# Side-chain swaps in a minibinder against NrdH-redoxin

The starting design was an 89-residue minibinder that laid its first two helices against NrdH-redoxin from Actinomycetes. All structures and outcomes described here were computed with a structural model, so they are plausible predictions that no measurement has checked.

Target sequence: MTLIRKPGCHLCDDAGAVVERVCAEVGAAWEERDITQDEELHRTYWEQIPVVLVDGVQHTFWRVDPDRLRRALTG

Starting binder sequence: GKKLSKKEKKRFRRVMRQIIKMAKEGRPNEEVIHNLELAVDYLMLYGELSKDDVRIMRAIVRFLIKSPRFSRKEKREFRRLLREVEKLL

Co-folded model of the target and the binder:
């Protein structure tokens, strides 16, 4: 699971907290990607961050529903 | 990739229009603020956007500052963003 975000982003902090909690709950690995460090990520995602990718596929943007994310990771 | 395509410039202008639309539709303040901050950051990063685009962003931020829906703390953030936008003029 990948969380695409940037520093100083309140919605990104909120999404990160949900991702961290759900991934810990189900035993899923996850990583963060910072769009300020990658021009291609910035061009692709800038107005949608925070973006959650599950297996490289966009699951959601802006807000993360913990129940929906849990189902996507365990399905 | 350092130059913005016509499609990317159109995408940015759509985001600017969405900020006003979201505010008028009563979307949560946090979402309006988030969209605004992303758009201002984009404007600051890609300096090849026109001065007309900068002036439109300035007008958007001034509109939000005058709106009674935002708190004193939220308007303080808008004034900070306004100063950043005005540096581009």
């Amino acid at each position: 699971m990948t969380l695409i975000r940037k520093p100083g982003c309140h919605l990104c902090d909120d999404a990160g907290a949900v991702v961290e909690r759900v991934c810990a709950e189900v035993g899923a690995a996850w990583e963060e990607r910072d769009i300020t460090q990658d021009e291609e990520l910035h061009r692709t995602y800038w107005e949608q961050i925070p973006v959650v990718l599950v297996d490289g596929v966009q699951h959601t943007f802006w807000r993360v529903d913990p129940d929906r994310l849990r189902r996507a990771l365990t399905g | 990739g350092k130059k913005l395509s016509k499609k990317e410039k159109k995408r940015f202008r759509r985001v600017m229009r969405q900020i006003i639309k979201m505010a008028k539709e009563g979307r949560p303040n946090e979402e309006v603020i988030h969209n605004l901050e992303l758009a201002v950051d984009y404007l600051m990063l890609y300096g090849e956007l026109s001065k007309d685009d900068v002036r439109i962003m300035r007008a958007i931020v001034r509109f939000l500052i005058k709106s009674p829906r935002f708190s004193r703390k939220e308007k303080r953030e808008f004034r900070r963003l306004l100063r950043e936008v005005e540096k581009l003029l």

On binder helix 1, E8 and R11 formed salt bridges with target R43 and E47, while F12 and V15 rested against target W46. On helix 2, binder E30 and E31 paired with target R63, and E31, H34 and N35 gathered around target W62. Further along, binder L38 and Y42 covered target W46, and binder L45 and Y46 met target H42.

Each variant was built on, and compared with, the reference, meaning the best design up to that point.

## 1. R14Y/Y46E

R14Y/Y46E was predicted to be strongly deleterious. Binder Y46, in the loop after helix 2, had leaned on target H42 and hydrogen-bonded to it, whereas glutamate only grazed it. Binder position 14 lost a marginal contact with target E47. Removing the tyrosine seemed the likelier cause, but the swaps were not separated.

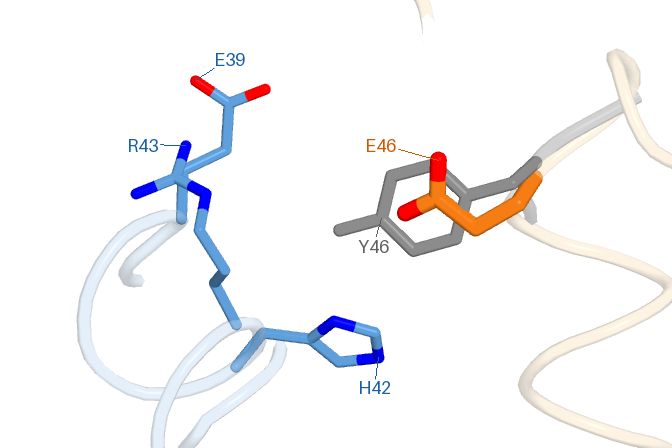
Y46E, with the old side chain in gray, the new one in orange, and target E39, H42 and R43 in blue. Throughout, dashed lines are the polar contacts of just the one model drawn; the description keeps to bonds found in a majority of the models.

## 2. E30P/D41Y

The E30P/D41Y variant was expected to be a much weaker binder, and it could not be placed reliably on the target. Both swaps removed acids that had made salt bridges, binder E30 with target R63 and binder D41 with target K6. Proline may also have disturbed helix 2.

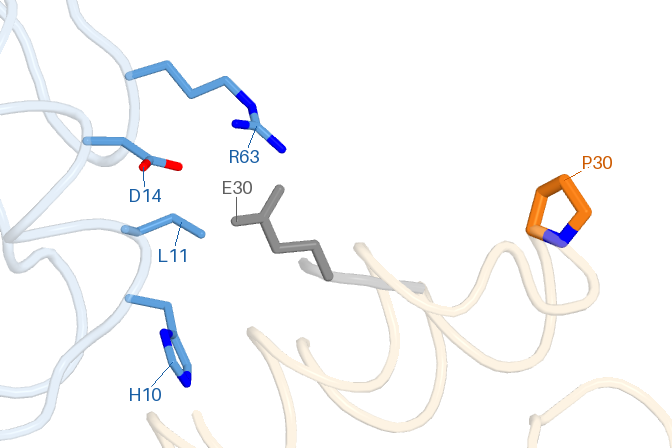
E30P, overlaid on the earlier design's pose, with target H10, L11, D14 and R63.

## 3. E31T

E31T alone was predicted to impair binding severely. Binder E31 had lain against target W62 while pairing with target R63, and with threonine the binding arrangement became uncertain. A short, neutral, branched side chain probably could not replace the glutamate's reach and charge.

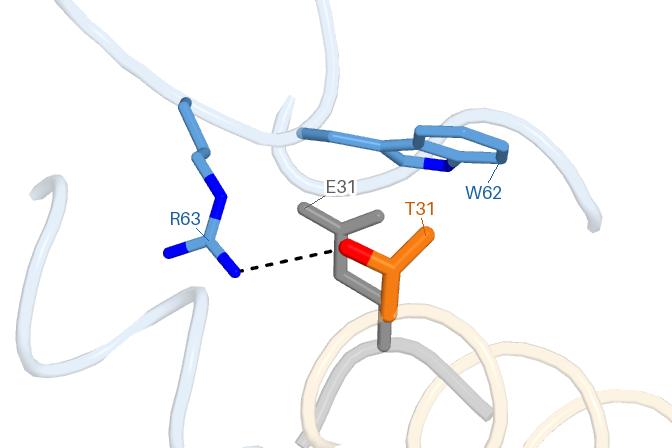
E31T beside target W62 and R63.

## 4. K2A/E31T

Combining K2A with E31T was also predicted to be highly deleterious. Binder K2 had only brushed target E39, and again no dependable complex emerged. Since E31T had done comparable damage alone, little could be learned about K2A.

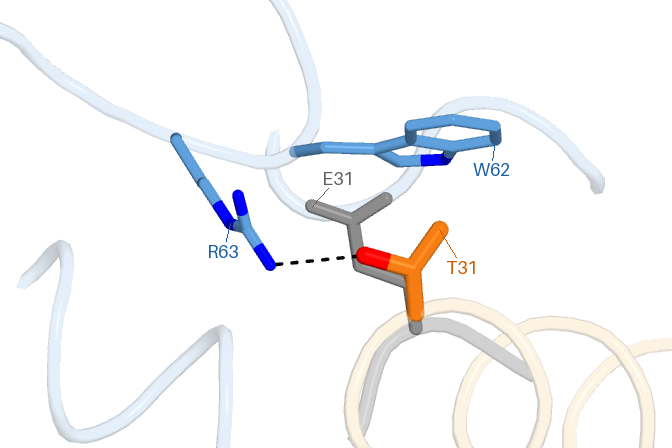
The E31T swap of this pair, with target W62 and R63.

## 5. E31A

With E31A, the design was expected to be a far weaker binder. Its position on the target was again unresolved. Alanine suits helices well, so the result pointed to the lost contacts with target W62 and R63 more than to poor helix formation.

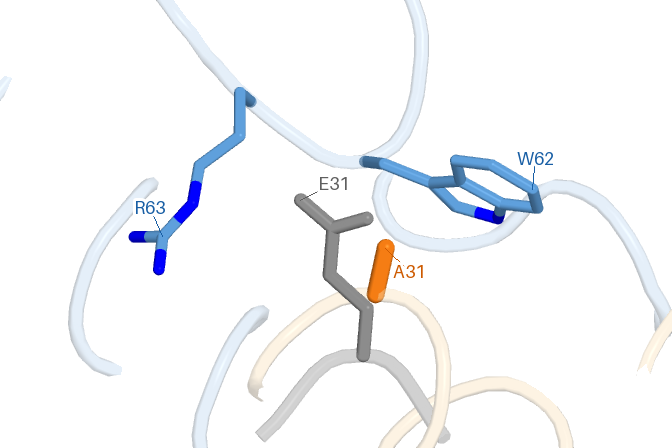
E31A next to target W62 and R63.

## 6. N35L/L45S

N35L/L45S was predicted to improve binding and became the reference. Binder L35 kept the asparagine's contact with target W62 and also reached target E47, and a nonpolar side chain plausibly made a better neighbor for the indole ring. Binder S45 retained little of the leucine's contact with target H42. Nearby, binder Y42 left target H42, and binder Y46 gained target R43. Neither swap could be credited alone.

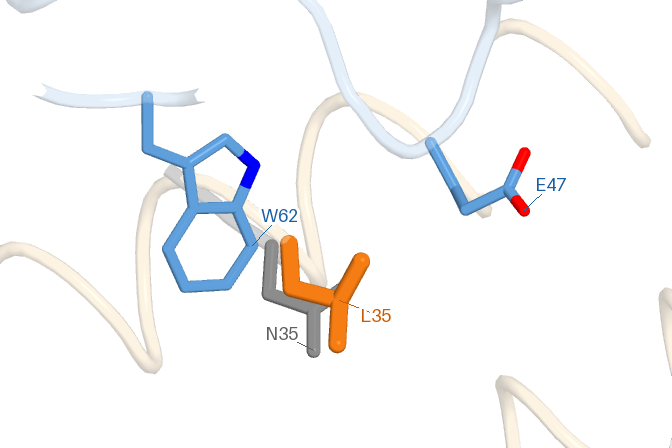
N35L with target E47 and W62.

## 7. Y42E

The prediction for Y42E was severely impaired binding. Binder Y42 had sat against target W46, and the glutamate variant had no trustworthy placement. Trading an aromatic ring for a charge probably left the tryptophan poorly covered.

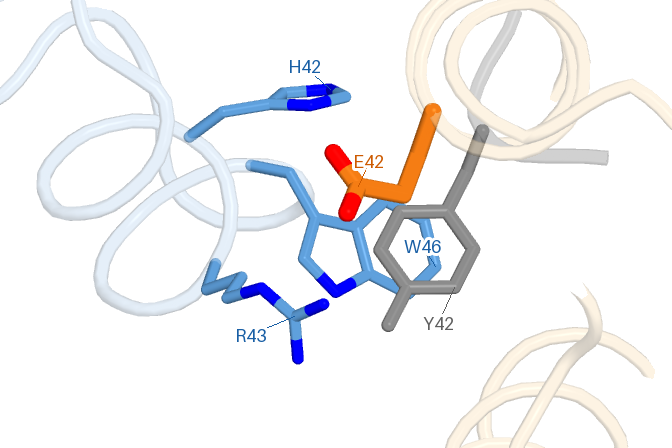
Y42E, overlaid on the earlier design's pose, with target H42, R43 and W46.

## 8. V15S/L43M

V15S/L43M was expected to give a stronger binder, and both swaps joined the reference. Binder V15 had touched target W46 and E47, while the smaller serine touched only W46. Binder position 43 had no lasting target contact before or after, and target K6 lost its contacts with binder L38 and D41. These changes did not explain the gain.

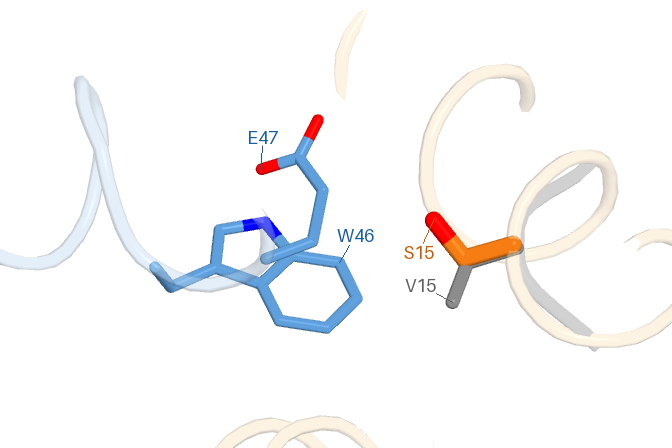
V15S near target W46 and E47.

## 9. L4Q/S15W

L4Q/S15W was predicted to impair binding greatly. Binder position 4 stayed at the fringe of target R43, and binder W15 contacted target E47 as well as W46. The added contact did not account for the loss, although tryptophan may have been too bulky for a site that had accepted valine and serine.

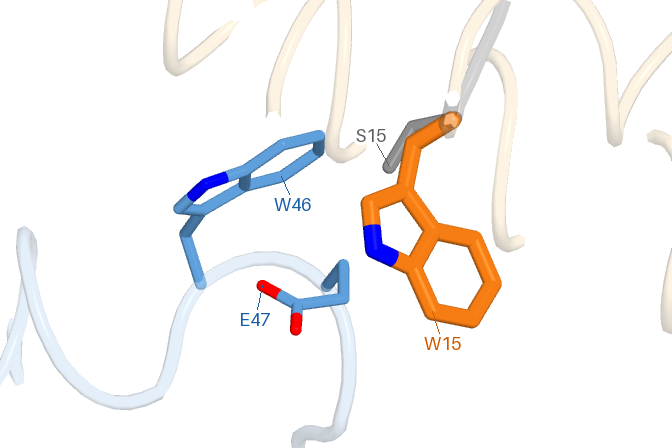
S15W near target W46 and E47.

## 10. L38A

The single swap L38A was predicted to be deleterious. Binder L38 had spanned target W46, E47 and I49, but alanine reached only W46. The leucine's longer nonpolar side chain apparently filled space that a methyl group left open.

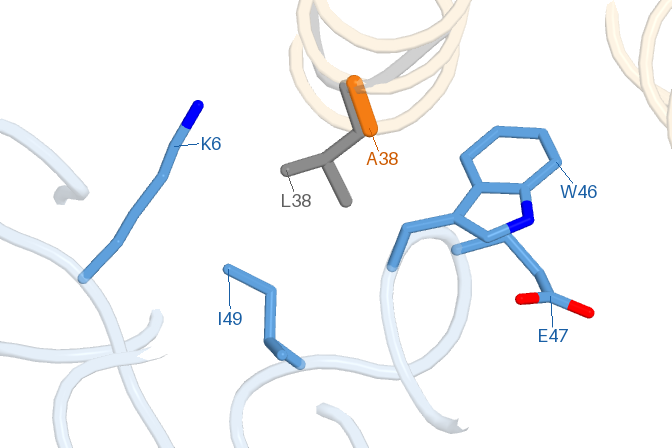
L38A with target K6, W46, E47 and I49.

## 11. L4W/Y46H

A weaker binder was expected from L4W/Y46H. Binder H46 lay against target E39 and R43 but lacked the tyrosine's packing and hydrogen bond with target H42. Binder W4 lost the leucine's faint contact with target R43. That arginine also lost a backbone hydrogen bond from binder K3, though it gained contacts with binder K2 and Y42. Binder Y42 returned to target H42, apparently without making up for the losses.

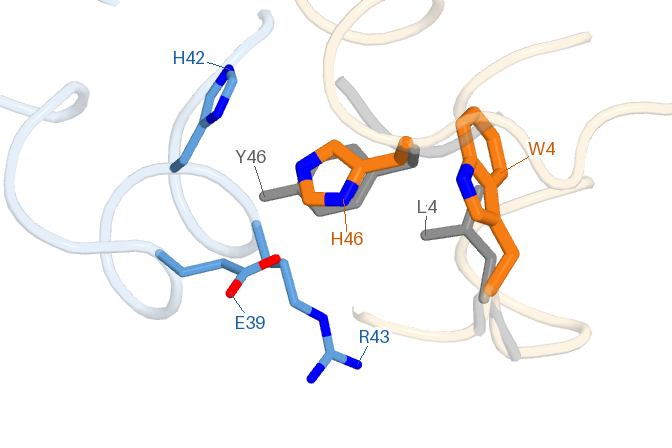
Y46H and L4W with target E39, H42 and R43.

## 12. E31L/L38F

E31L/L38F was predicted to be strongly deleterious. Binder L31 still met target W62 but could not form the salt bridge with target R63. Binder F38 kept target W46 and I49, gave up E47, and added K6 and C9. The missing charge fitted the earlier results at position 31, though the larger ring may have contributed.

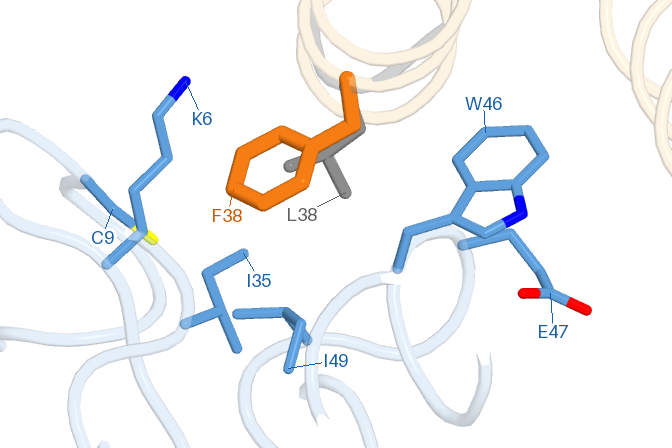
L38F among target K6, C9, W46, E47 and I49.

## 13. R11M/E31G

For R11M/E31G, binding was predicted to be far weaker, and the complex was poorly defined. Binder R11 had paired with target E47 and hydrogen-bonded to the backbone of target R43 and T44, which a methionine side chain cannot do. The sensitive binder E31 was removed too, so the cost of R11M remained unknown.

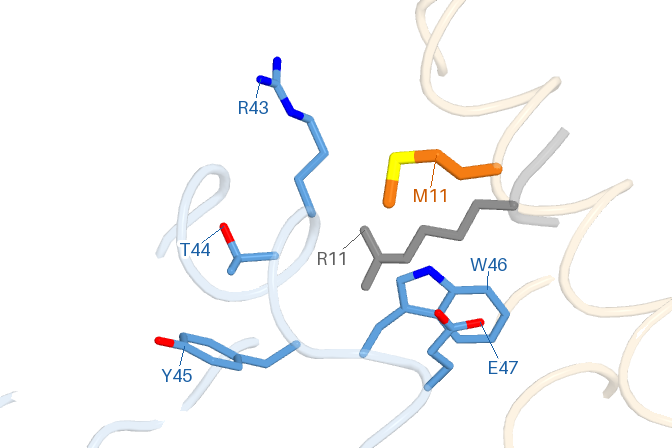
R11M alongside target R43, T44, Y45, W46 and E47.

## 14. L38M/Y42K

The L38M/Y42K variant was expected to be a much weaker binder. Binder M38 exchanged target E47 for K6, and binder K42 still reached target W46, though without an aromatic face. Binder K3, S15 and L35 lost their respective contacts with target R43, W46 and E47, suggesting a looser fit across both helices.

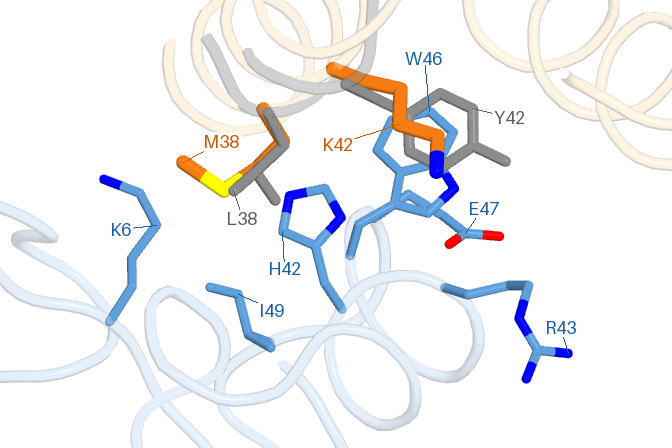
L38M and Y42K with target K6, H42, R43, W46, E47 and I49.

## 15. R11K/H34K

R11K/H34K was predicted to impair binding sharply, leaving no reliable docking geometry. Binder H34 had nestled against target L11 and W62 while hydrogen-bonding to the backbone of target I49. A flexible lysine probably imitated that compact ring poorly. At binder position 11, lysine preserved the charge but not arginine's broad hydrogen-bonding group. Either swap could have been responsible.

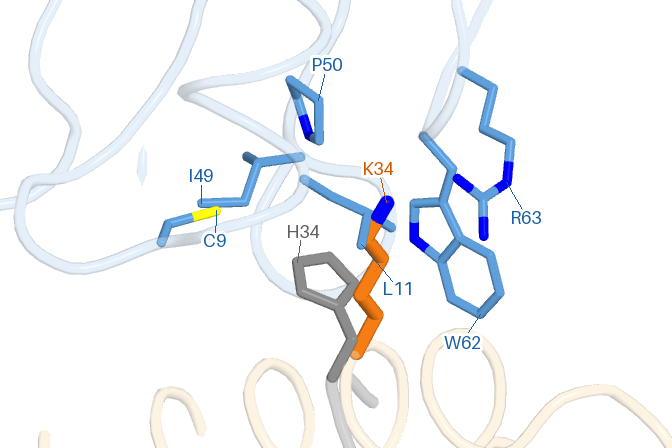
H34K, overlaid on the earlier design's pose, with target L11, I49, P50 and W62.

## 16. L35M/S45P

Together, L35M and S45P were predicted to be highly deleterious. Binder M35 kept target W62 but lost E47, and binder P45 made no stable target contact. Binder K3, F12 and L38 lost target R43, W46 and I49, respectively, while contacts with target K6 returned and binder R11 reached target W46. Proline may have distorted the end of helix 2 and shifted the interface.

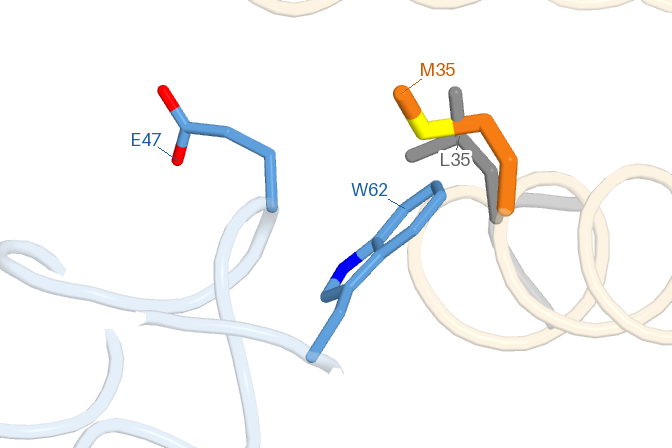
L35M with target E47 and W62.

## 17. E31I/H34V

A far weaker binder was expected from E31I/H34V, whose placement on the target was uncertain. These nonpolar side chains could supply neither the salt bridge to target R63 nor the hydrogen bond to the target I49 backbone. Both are also beta-branched, which may have strained binder helix 2.

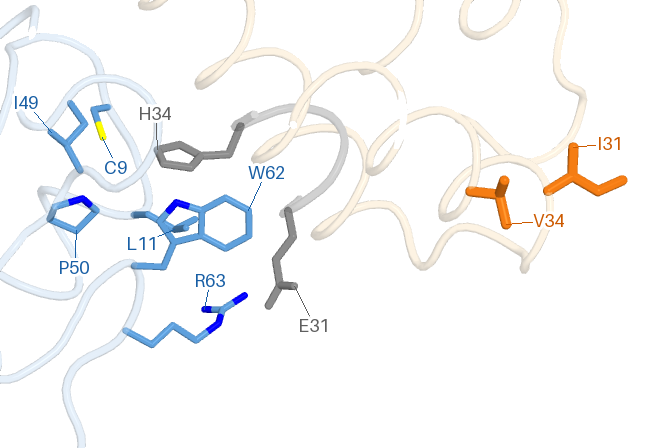
H34V and E31I, overlaid on the earlier design's pose, with target L11, I49, W62 and R63.

## 18. R69Q

R69Q was predicted to be neutral and was not carried forward. Neither side chain at this binder loop position engaged the target consistently. Binder Y42 regained contact with target H42, with no evident benefit.

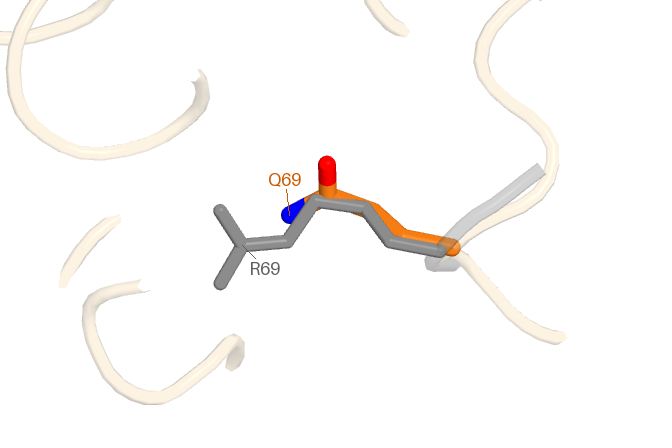
R69Q, with no target residue near enough to be drawn.

## 19. E48G

E48G was predicted to be beneficial, and this variant became the reference. Binder position 48, in the loop after helix 2, had no persistent target contact with either residue. Binder Y42 regained target H42, but that had also happened with the neutral R69Q, so the contacts left the gain unexplained. Glycine may have let the loop adopt a more relaxed shape.

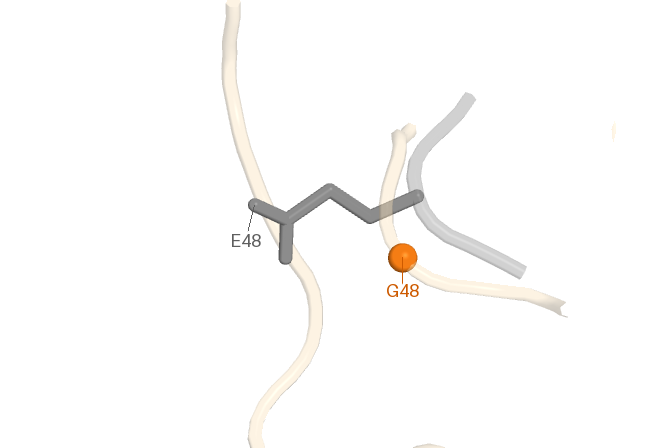
E48G, with no target residue within drawing distance.

## The final design

The best design carried V15S/N35L/L43M/L45S/E48G. It was expected to be a much stronger binder than the starting design, and its interface was modelled with confidence.

Final binder sequence: GKKLSKKEKKRFRRSMRQIIKMAKEGRPNEEVIHLLELAVDYMMSYGGLSKDDVRIMRAIVRFLIKSPRFSRKEKREFRRLLREVEKLL

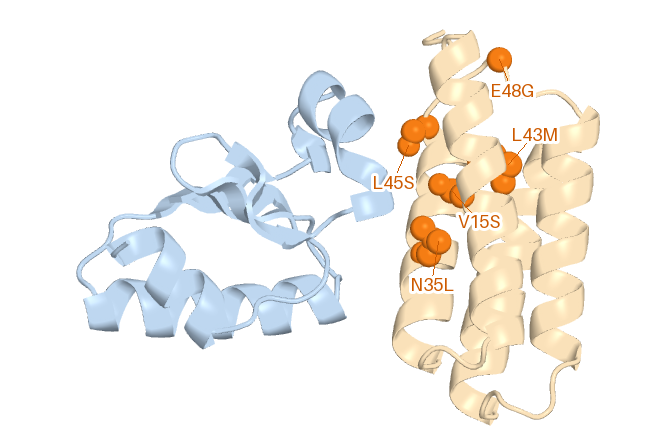
The whole final complex, with the target in pale blue, the binder in pale orange, and side chains that differ from the start as orange spheres.

## What this target wants from a binder

Around target W62 and R63, the predictions favored glutamate at binder position 31, where it supplied both packing and a salt bridge. Every variant lacking it fared far worse. Histidine at binder position 34 and leucine at 35 completed this patch, although both were tested only in paired swaps.

Around target W46, the predictions favored leucine at binder position 38 and an aromatic tyrosine at 42, each supported by a single swap. Paired swaps more tentatively supported a small residue at binder position 15, arginine at 11 for target E47 and the nearby backbone, and tyrosine at 46 for target H42. The salt bridge to target K6 appeared dispensable, and glycine was preferred to glutamate at binder position 48, outside the interface.

The binder changes to avoid, by these predictions, were removing the acid at 31, trimming 38 to alanine and putting a charge at 42. Bulk at 15 and proline in helix 2 were probably unfavorable as well.